The target is a single-strand binding protein family member from Flavobacteriaceae: MESIFISGNIGSDADVKQKSQDQFLIRFSLAATKKWIDPETGEQDSRTNWYTVFKRTKKHPQKLIDLLKKGHKVLVVGEPSYNVNTYGSGVKVEVLVNAKNIELQTFDKSDNSVSNNQNSGTDDDDLPF

The starting design was a nanobody, numbered sequentially along its chain: QVQLVESGGGLVQAGASLRLSCAASGSISNAPLAEFGWYRQAPGKQRELVAAISISGSSTNYADSVKGRFTISRDRAKNMVYLQMNSLKPEDTAVYYCNFEDPGAWDEPDSWGQGTQVTVSS

Predicted structure:
């Protein structure tokens, strides 16, 4: 069992497919950005890792879709997978996450407080979607 | 592209068992989130999920109407997906379709088999 915890910002509004009457598949991109001050220059520097997050639901996930909008901050807990693709002389690595939990984070950018959303570590029982 | 061929359908009596097979061919590389599924469609009804299994075989999902009676399984070496159907009821009468879904190929349609008829008489 492998798990990854990602706190980051949604890169684009979530996409949704309906597979059947009681099967839905959600996809969104997630940017995890680390920022620091270069001690020699005093300038801000940063690094962003990108993830593609998937979530399957049995109910129509309207509440979740409404929360999964570009720029919103979320905590994702899920199982990672890695696609390594080769093309010509290059390599592309895609980091895919099968989400078990998605928690909306309502942070101010200057606030280091934890989320005001409860996360019990259960599958999707804590969320209405 | 994945190709799917179903077999094992037929006419059976209520209470009987039947095993459907789905032979998968083609490339499933770089599809770690993919699932195989069995769907069914009765005349005049929408196609519905019966059972799904993750590509690794570690995760399964069943429609409530078939839980405890049907079992999905996979033979990874042979690229086969099975649906064991026990205690069949007339309500299980439908065309059963094998499906392959790859979320990583988001804009591509799923792969579907041609379907196999299952008829359960009283």
């Amino acid at each position: 069992m492998e798990s990854i915890f990602i706190s980051g910002n949604i890169g684009s509004d979530a996409d949704v497919k309906q597979k059947s009457q009681d099967q839905f598949l959600i996809r969104f991109s997630l940017a995890a950005t680390k920022k620091w001050i270069d001690p020699e220059t005093g300038e801000q520097d940063s690094r962003t890792n990108w993830y593609t997050v998937f979530k399957r639901t049995k109910k129509h996930p309207q509440k979740l879709i409404d929360l999964l909008k570009k720029g919103h901050k979320v905590l994702v807990v899920g199982e990672p997978s890695y696609n390594v693709n080769t093309y010509g002389s290059g390599v592309k690595v895609e980091v895919l996450v099968n989400a078990k939990n998605i928690e909306l984070q309502t942070f101010d950018k200057s606030d280091n407080s934890v989320s005001n959303n409860q996360n019990s570590g259960t599958d999707d029982d804590d969320l209405p979607f | 592209q994945v190709q799917l061929v179903e077999s094992g359908g037929g006419l059976v009596q209520a209470g009987a068992s039947l095993r459907l097979s789905c032979a998968a061919s083609g490339s499933i590389s770089n599809a770690p989130l993919a699932e195989f599924g069995w769907y069914r469609q009765a005349p005049g009804k929408q196609r519905e999920l019966v059972a799904a299994i993750s590509i690794s075989g570690s995760s399964t999902n069943y429609a409530d109407s078939v839980k405890g009676r049907f079992t999905i399984s996979r033979d990874r070496a042979k690229n086969m997906v099975y649906l064991q159907m026990n205690s069949l009821k007339p309500e299980d009468t439908a065309v059963y379709y094998c499906n392959f879904e790859d979320p990583g190929a988001w804009d591509e349609p799923d792969s579907w088999g041609q379907g196999t008829q299952v008829t359960v008489s009283s």

All structures and binding effects described here were predicted by computation, not measured.

## Round 1: P103E+G104L

The CDR3 mutations P103E+G104L reduced predicted binding and were dropped. The binder's Pro103 had rested against target Leu25 and Phe54, and glutamate kept only Phe54. Leucine at 104 reached target Asn83 and Leu96, but binder Glu101 lost its salt bridge to target Arg56, and packing elsewhere loosened. These losses apparently outweighed the added contact.

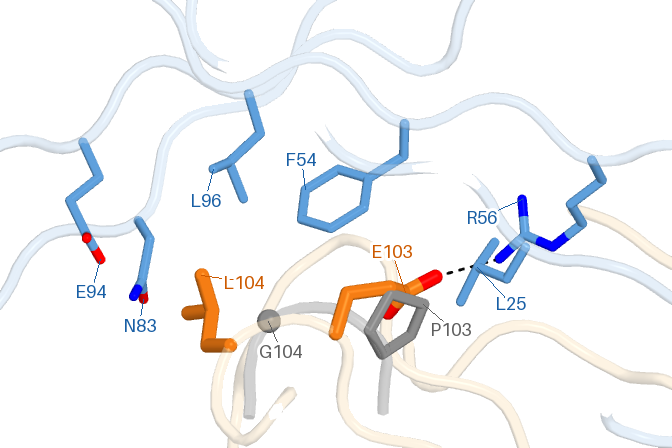
P103E+G104L, with old side chains in gray, new ones in orange and target residues, including Leu25, Phe54 and Leu96, in blue. In every panel, a dashed line is a polar contact in that particular model; the text counts only contacts that most of the models share.

## Round 2: G104S+D110A

With G104S+D110A, predicted binding was essentially unchanged, and the starting design stayed. Serine only grazed the target, while alanine gave up Asp110's salt bridge to target Lys19. Binder Glu101 exchanged target Arg56 for Lys17 as a partner, suggesting that this basic patch offers alternative pairings.

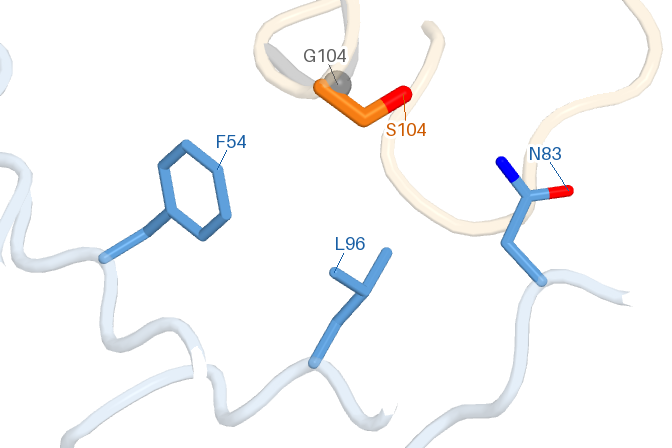
G104S beside target Phe54, Asn83 and Leu96.

## Round 3: N30T+L33N+E101D

N30T+L33N+E101D was predicted to be harmless but was not adopted. In CDR1, Leu33 had lain against target Phe54 and Leu96, with a backbone hydrogen bond to Arg56. Asparagine kept the Leu96 contact and hydrogen-bonded to target Ser81 and Asn98, perhaps an even trade. Binder Asp101 preserved both of glutamate's salt bridges, and position 30 remained peripheral.

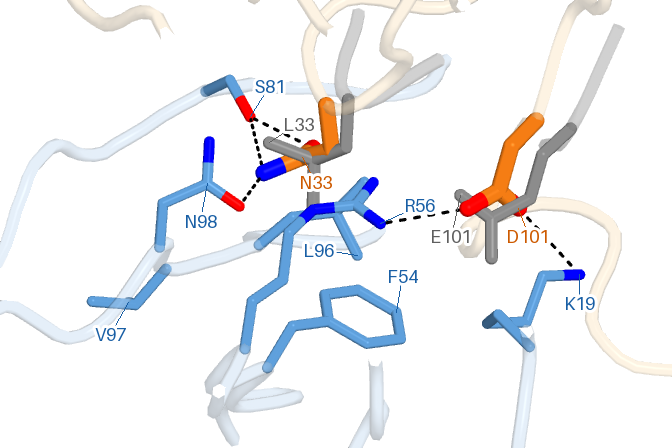
L33N+E101D with target Lys19, Arg56, Ser81, Leu96 and Asn98.

## Round 4: E35L+N99P

E35L+N99P came out about level with the starting design in the prediction and was set aside. Leucine at CDR1 position 35 still leaned on target Arg56, without glutamate's salt bridge, and proline in CDR3 removed a faint contact with target Lys19. The charge on binder Glu35 therefore seemed dispensable.

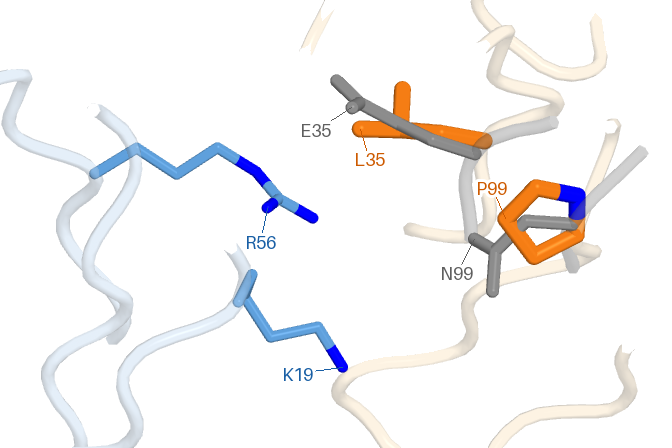
E35L+N99P near target Lys19 and Arg56.

## Round 5: E101D+G104L

E101D+G104L improved predicted binding, giving a new best design so far. The shorter acid at binder position 101 still paired with target Lys19 and Arg56. Where glycine had only brushed target Phe54, leucine settled against Phe54, Asn83 and Leu96. Covering this largely nonpolar surface plausibly explains the gain, although neither mutation was tested alone.

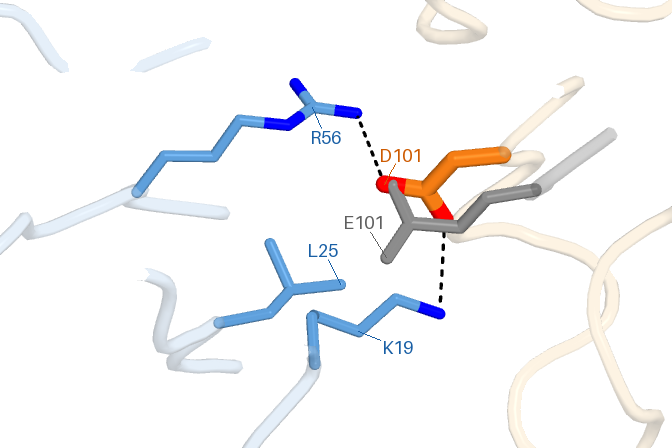
E101D with target Lys19, Leu25 and Arg56.

## Round 6: I53L+D110E

Adding I53L+D110E to that design was predicted to be harmful, and neither mutation was kept. CDR2 position 53 had no lasting target contact with either side chain. In CDR3, Glu110 lay against target Lys19 but lacked aspartate's salt bridge, so the extra methylene may have misplaced the charge in this pose.

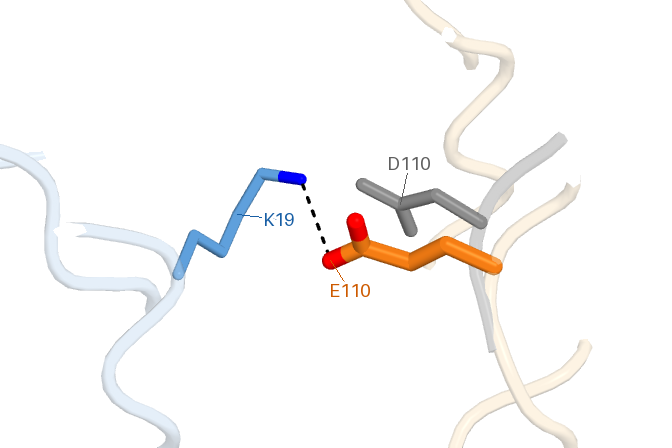
D110E beside target Lys19.

## Round 7: D107Q+D110E

D107Q+D110E came out far behind in the prediction and was discarded. Binder Asp107 had skimmed target Lys17, and binder Asp110 had paired with target Lys19. Removing one acid and lengthening another may have weakened the match to these lysines, but the variant could not be placed reliably, leaving its contacts unknown.

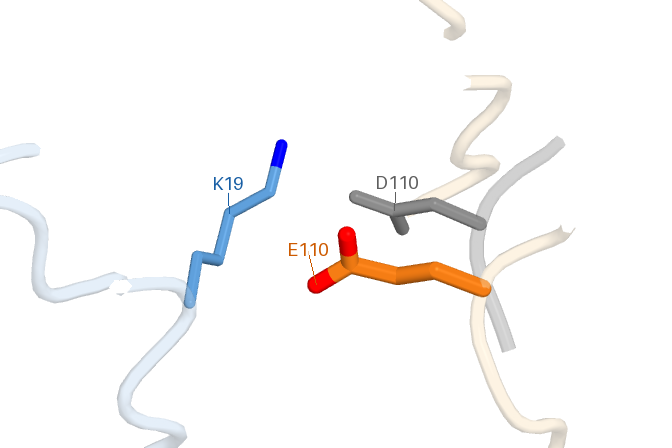
D110E shown with target Lys19.

## Round 8: A31S+E35K

The CDR1 variant A31S+E35K was predicted to bind better and became the best design so far. Position 31 made no stable contact before or after. The charge reversal at 35 replaced a salt bridge to target Arg56 with packing against the target's terminal Phe129, whose ring suits lysine's long aliphatic stem.

The nanobody also shifted, bringing its framework Arg47 into a salt bridge with target Asp22 and its Lys67 away from the like charge of target Lys58. The benefit may have come from this wider rearrangement.

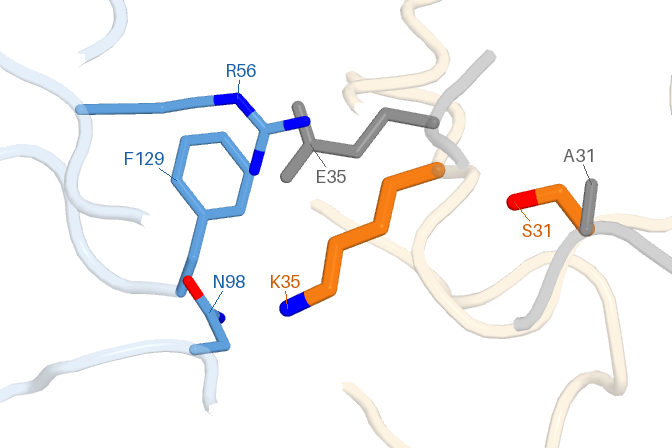
A31S+E35K with target Arg56, Asn98 and Phe129.

## Round 9: P32A+L104F

Predicted binding was sharply reduced by P32A+L104F, which was not carried forward. Alanine in CDR1 retained little of proline's contact with target Ser81. Phenylalanine at 104 stayed on target Leu96 but left Phe54 for Glu94. The pose moved, breaking the salt bridge between binder Arg47 and target Asp22. Either the bulkier ring or the loss of proline's rigidity could have been responsible.

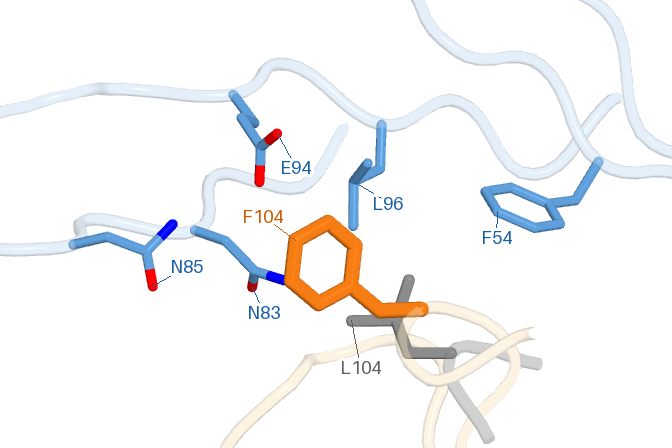
L104F among target Phe54, Asn83, Glu94 and Leu96.

## Round 10: I55V+P103E+D110E

I55V+P103E+D110E came out ahead in the prediction, and all three mutations entered the best design so far. Binder Pro103 had touched target Leu25, Phe54 and Arg56; glutamate kept Leu25 and formed salt bridges to Lys19 and Arg56. In the shifted pose, binder position 110 let go of target Lys19, Ser20 and Gln23, while CDR2 position 55 remained out of contact.

The new salt bridges probably helped offset that loss. P103E had formed neither in round 1, and D110E had appeared in two losing variants, so their effects seemed to depend on the surrounding residues and pose.

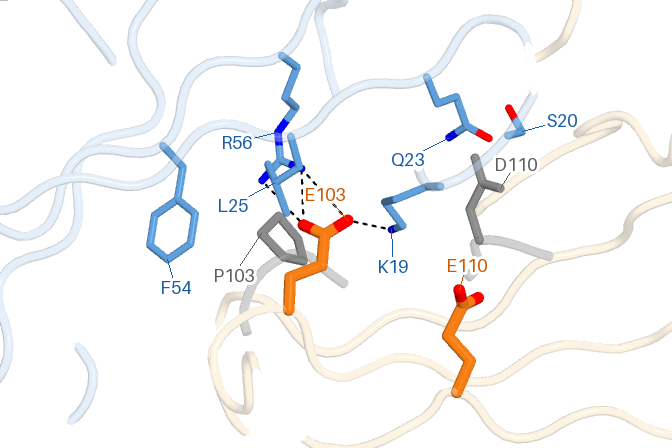
P103E+D110E with target Lys19, Ser20, Gln23, Leu25 and Arg56.

## Round 11: L33V+W106E

L33V+W106E was predicted to bind far worse and was rejected. Binder Trp106 had spread across target Asp15, Val16, Lys17, Leu25, Arg27 and Phe54, while binder Leu33 covered target Phe54 and Leu96. No dependable pose emerged for the variant. Replacing the broad indole with an acid likely removed an anchor, though the shorter valine may have contributed.

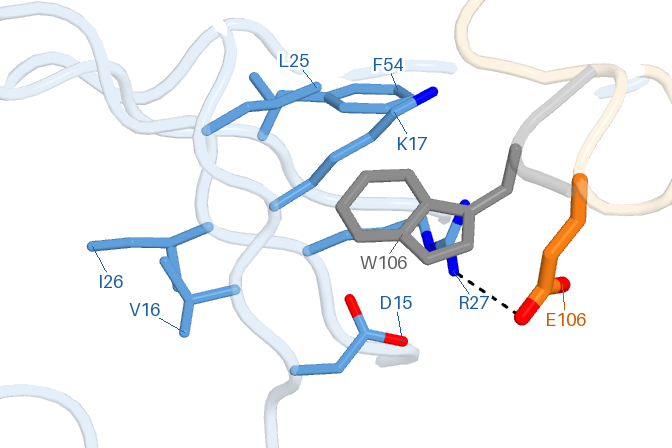
W106E with target Asp15, Lys17, Leu25, Arg27 and Phe54.

## Round 12: K35L+L104S

K35L+L104S reduced predicted binding, so the round 10 design stood. Leucine at 35 still touched target Phe129 and removed a positive charge near target Lys19 and Arg56. Serine at 104 offered a hydrogen bond to target Asn83 in place of leucine's packing on Asn83 and Leu96, and binder Ser54 lost target Phe129. The polar bond and reduced repulsion apparently could not repay the lost packing.

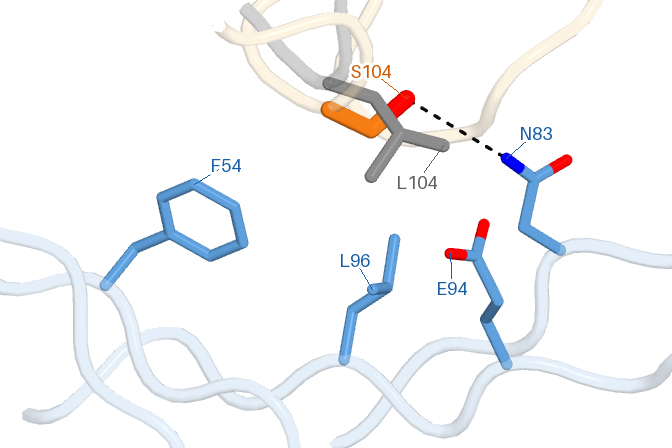
L104S near target Phe54, Asn83 and Leu96.

## Round 13: N61R+D101F+L104I

N61R+D101F+L104I was predicted to be very harmful and went no further. Arginine in CDR2 touched target Leu127 and Phe129 but lacked asparagine's hydrogen bond to the Phe129 backbone. Phenylalanine at 101 lay against target Lys17 and Lys19, and the latter lost its salt bridges to binder positions 101 and 103. Since isoleucine kept leucine's partners, the missing polar interactions are the likelier cause.

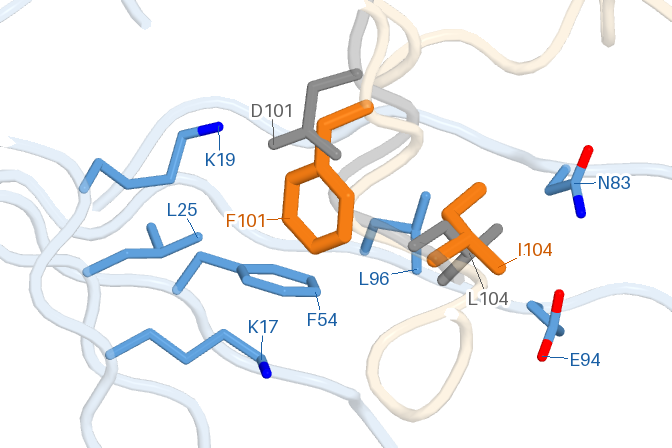
D101F+L104I with target Lys17, Lys19, Asn83 and Leu96.

## Round 14: S31A+K35E+E103P

Restoring three starting residues with S31A+K35E+E103P greatly reduced predicted binding, and the variant was dropped. Binder Glu35 regained its salt bridge to target Arg56, but proline at 103 forfeited those to target Lys19 and Arg56. Position 31 lost only a marginal contact. The binder's Ser54, Ser59 and Asn61 also lost interactions with target Phe129, suggesting that the reverted residues had helped hold CDR2 against the target's tail.

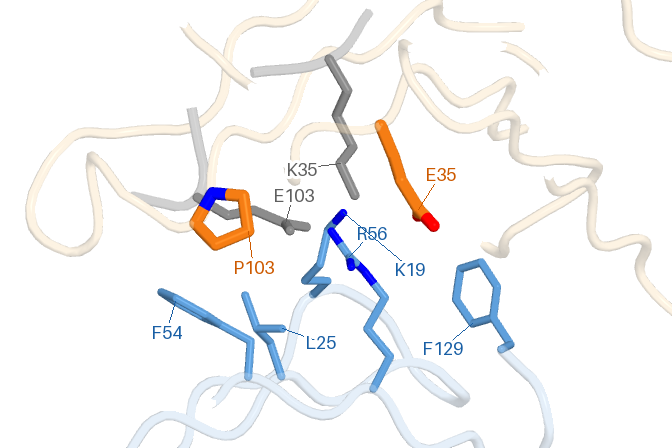
K35E+E103P with target Lys19, Leu25, Arg56 and Phe129.

## Round 15: K35R+E110D

K35R+E110D came out behind in the prediction and was not retained. Arginine at 35 stayed near the like charge of target Arg56 but lost lysine's contact with target Phe129, and CDR2 again lost interactions with that residue. Binder Asp110 made only glancing contact with target Lys19. A looser hold on the tail probably explains the decline.

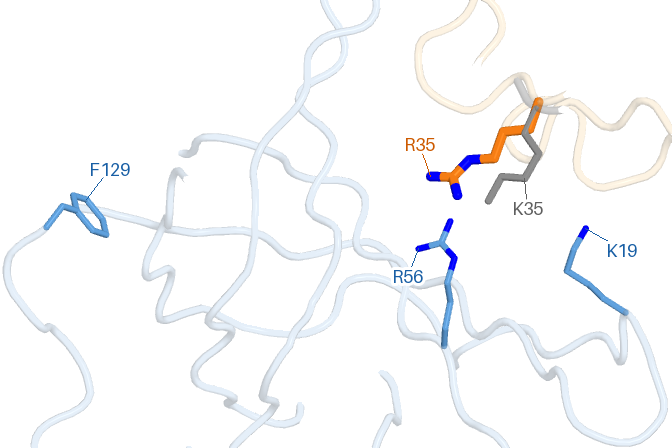
K35R near target Lys19, Arg56 and Phe129.

## What the predictions favor

The best design overall came from round 10 and carried A31S+E35K+I55V+E101D+P103E+G104L+D110E. It was predicted to bind far better than the starting nanobody, with a confidently modelled interface.

Its sequence was: QVQLVESGGGLVQAGASLRLSCAASGSISNSPLAKFGWYRQAPGKQRELVAAISVSGSSTNYADSVKGRFTISRDRAKNMVYLQMNSLKPEDTAVYYCNFDDELAWDEPESWGQGTQVTVSS

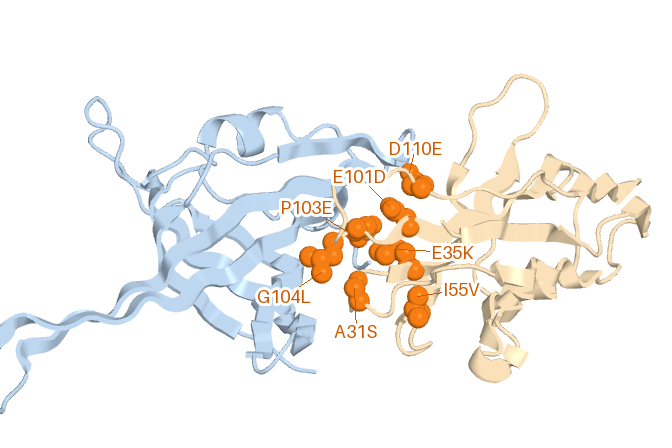
The final complex, with the target in pale blue, the binder in pale orange and side chains that differ from the start as orange spheres.

The predictions favor a binder that covers the target's exposed strands with nonpolar side chains. In this nanobody, that means tryptophan at 106 over target Leu25, Phe54 and their neighbors, leucines at 33 and 104 around target Leu96, and proline at 32 against target Asn83. They also favor acids at binder positions 101 and 103, both pairing with target Lys19 and the latter with Arg56. The target's terminal Phe129 provides a further hold for binder Lys35, the small CDR2 residues Ala52, Ser54 and Ser59, and a hydrogen bond from binder Asn61.

Because mutations always came in groups, these individual preferences are inferences. With that caution, the predictions argue against an acid at binder position 106, serine or phenylalanine in place of Leu104, an aromatic ring in place of Asp101, and changes that draw CDR2 away from the target's tail, even when they restore a salt bridge elsewhere.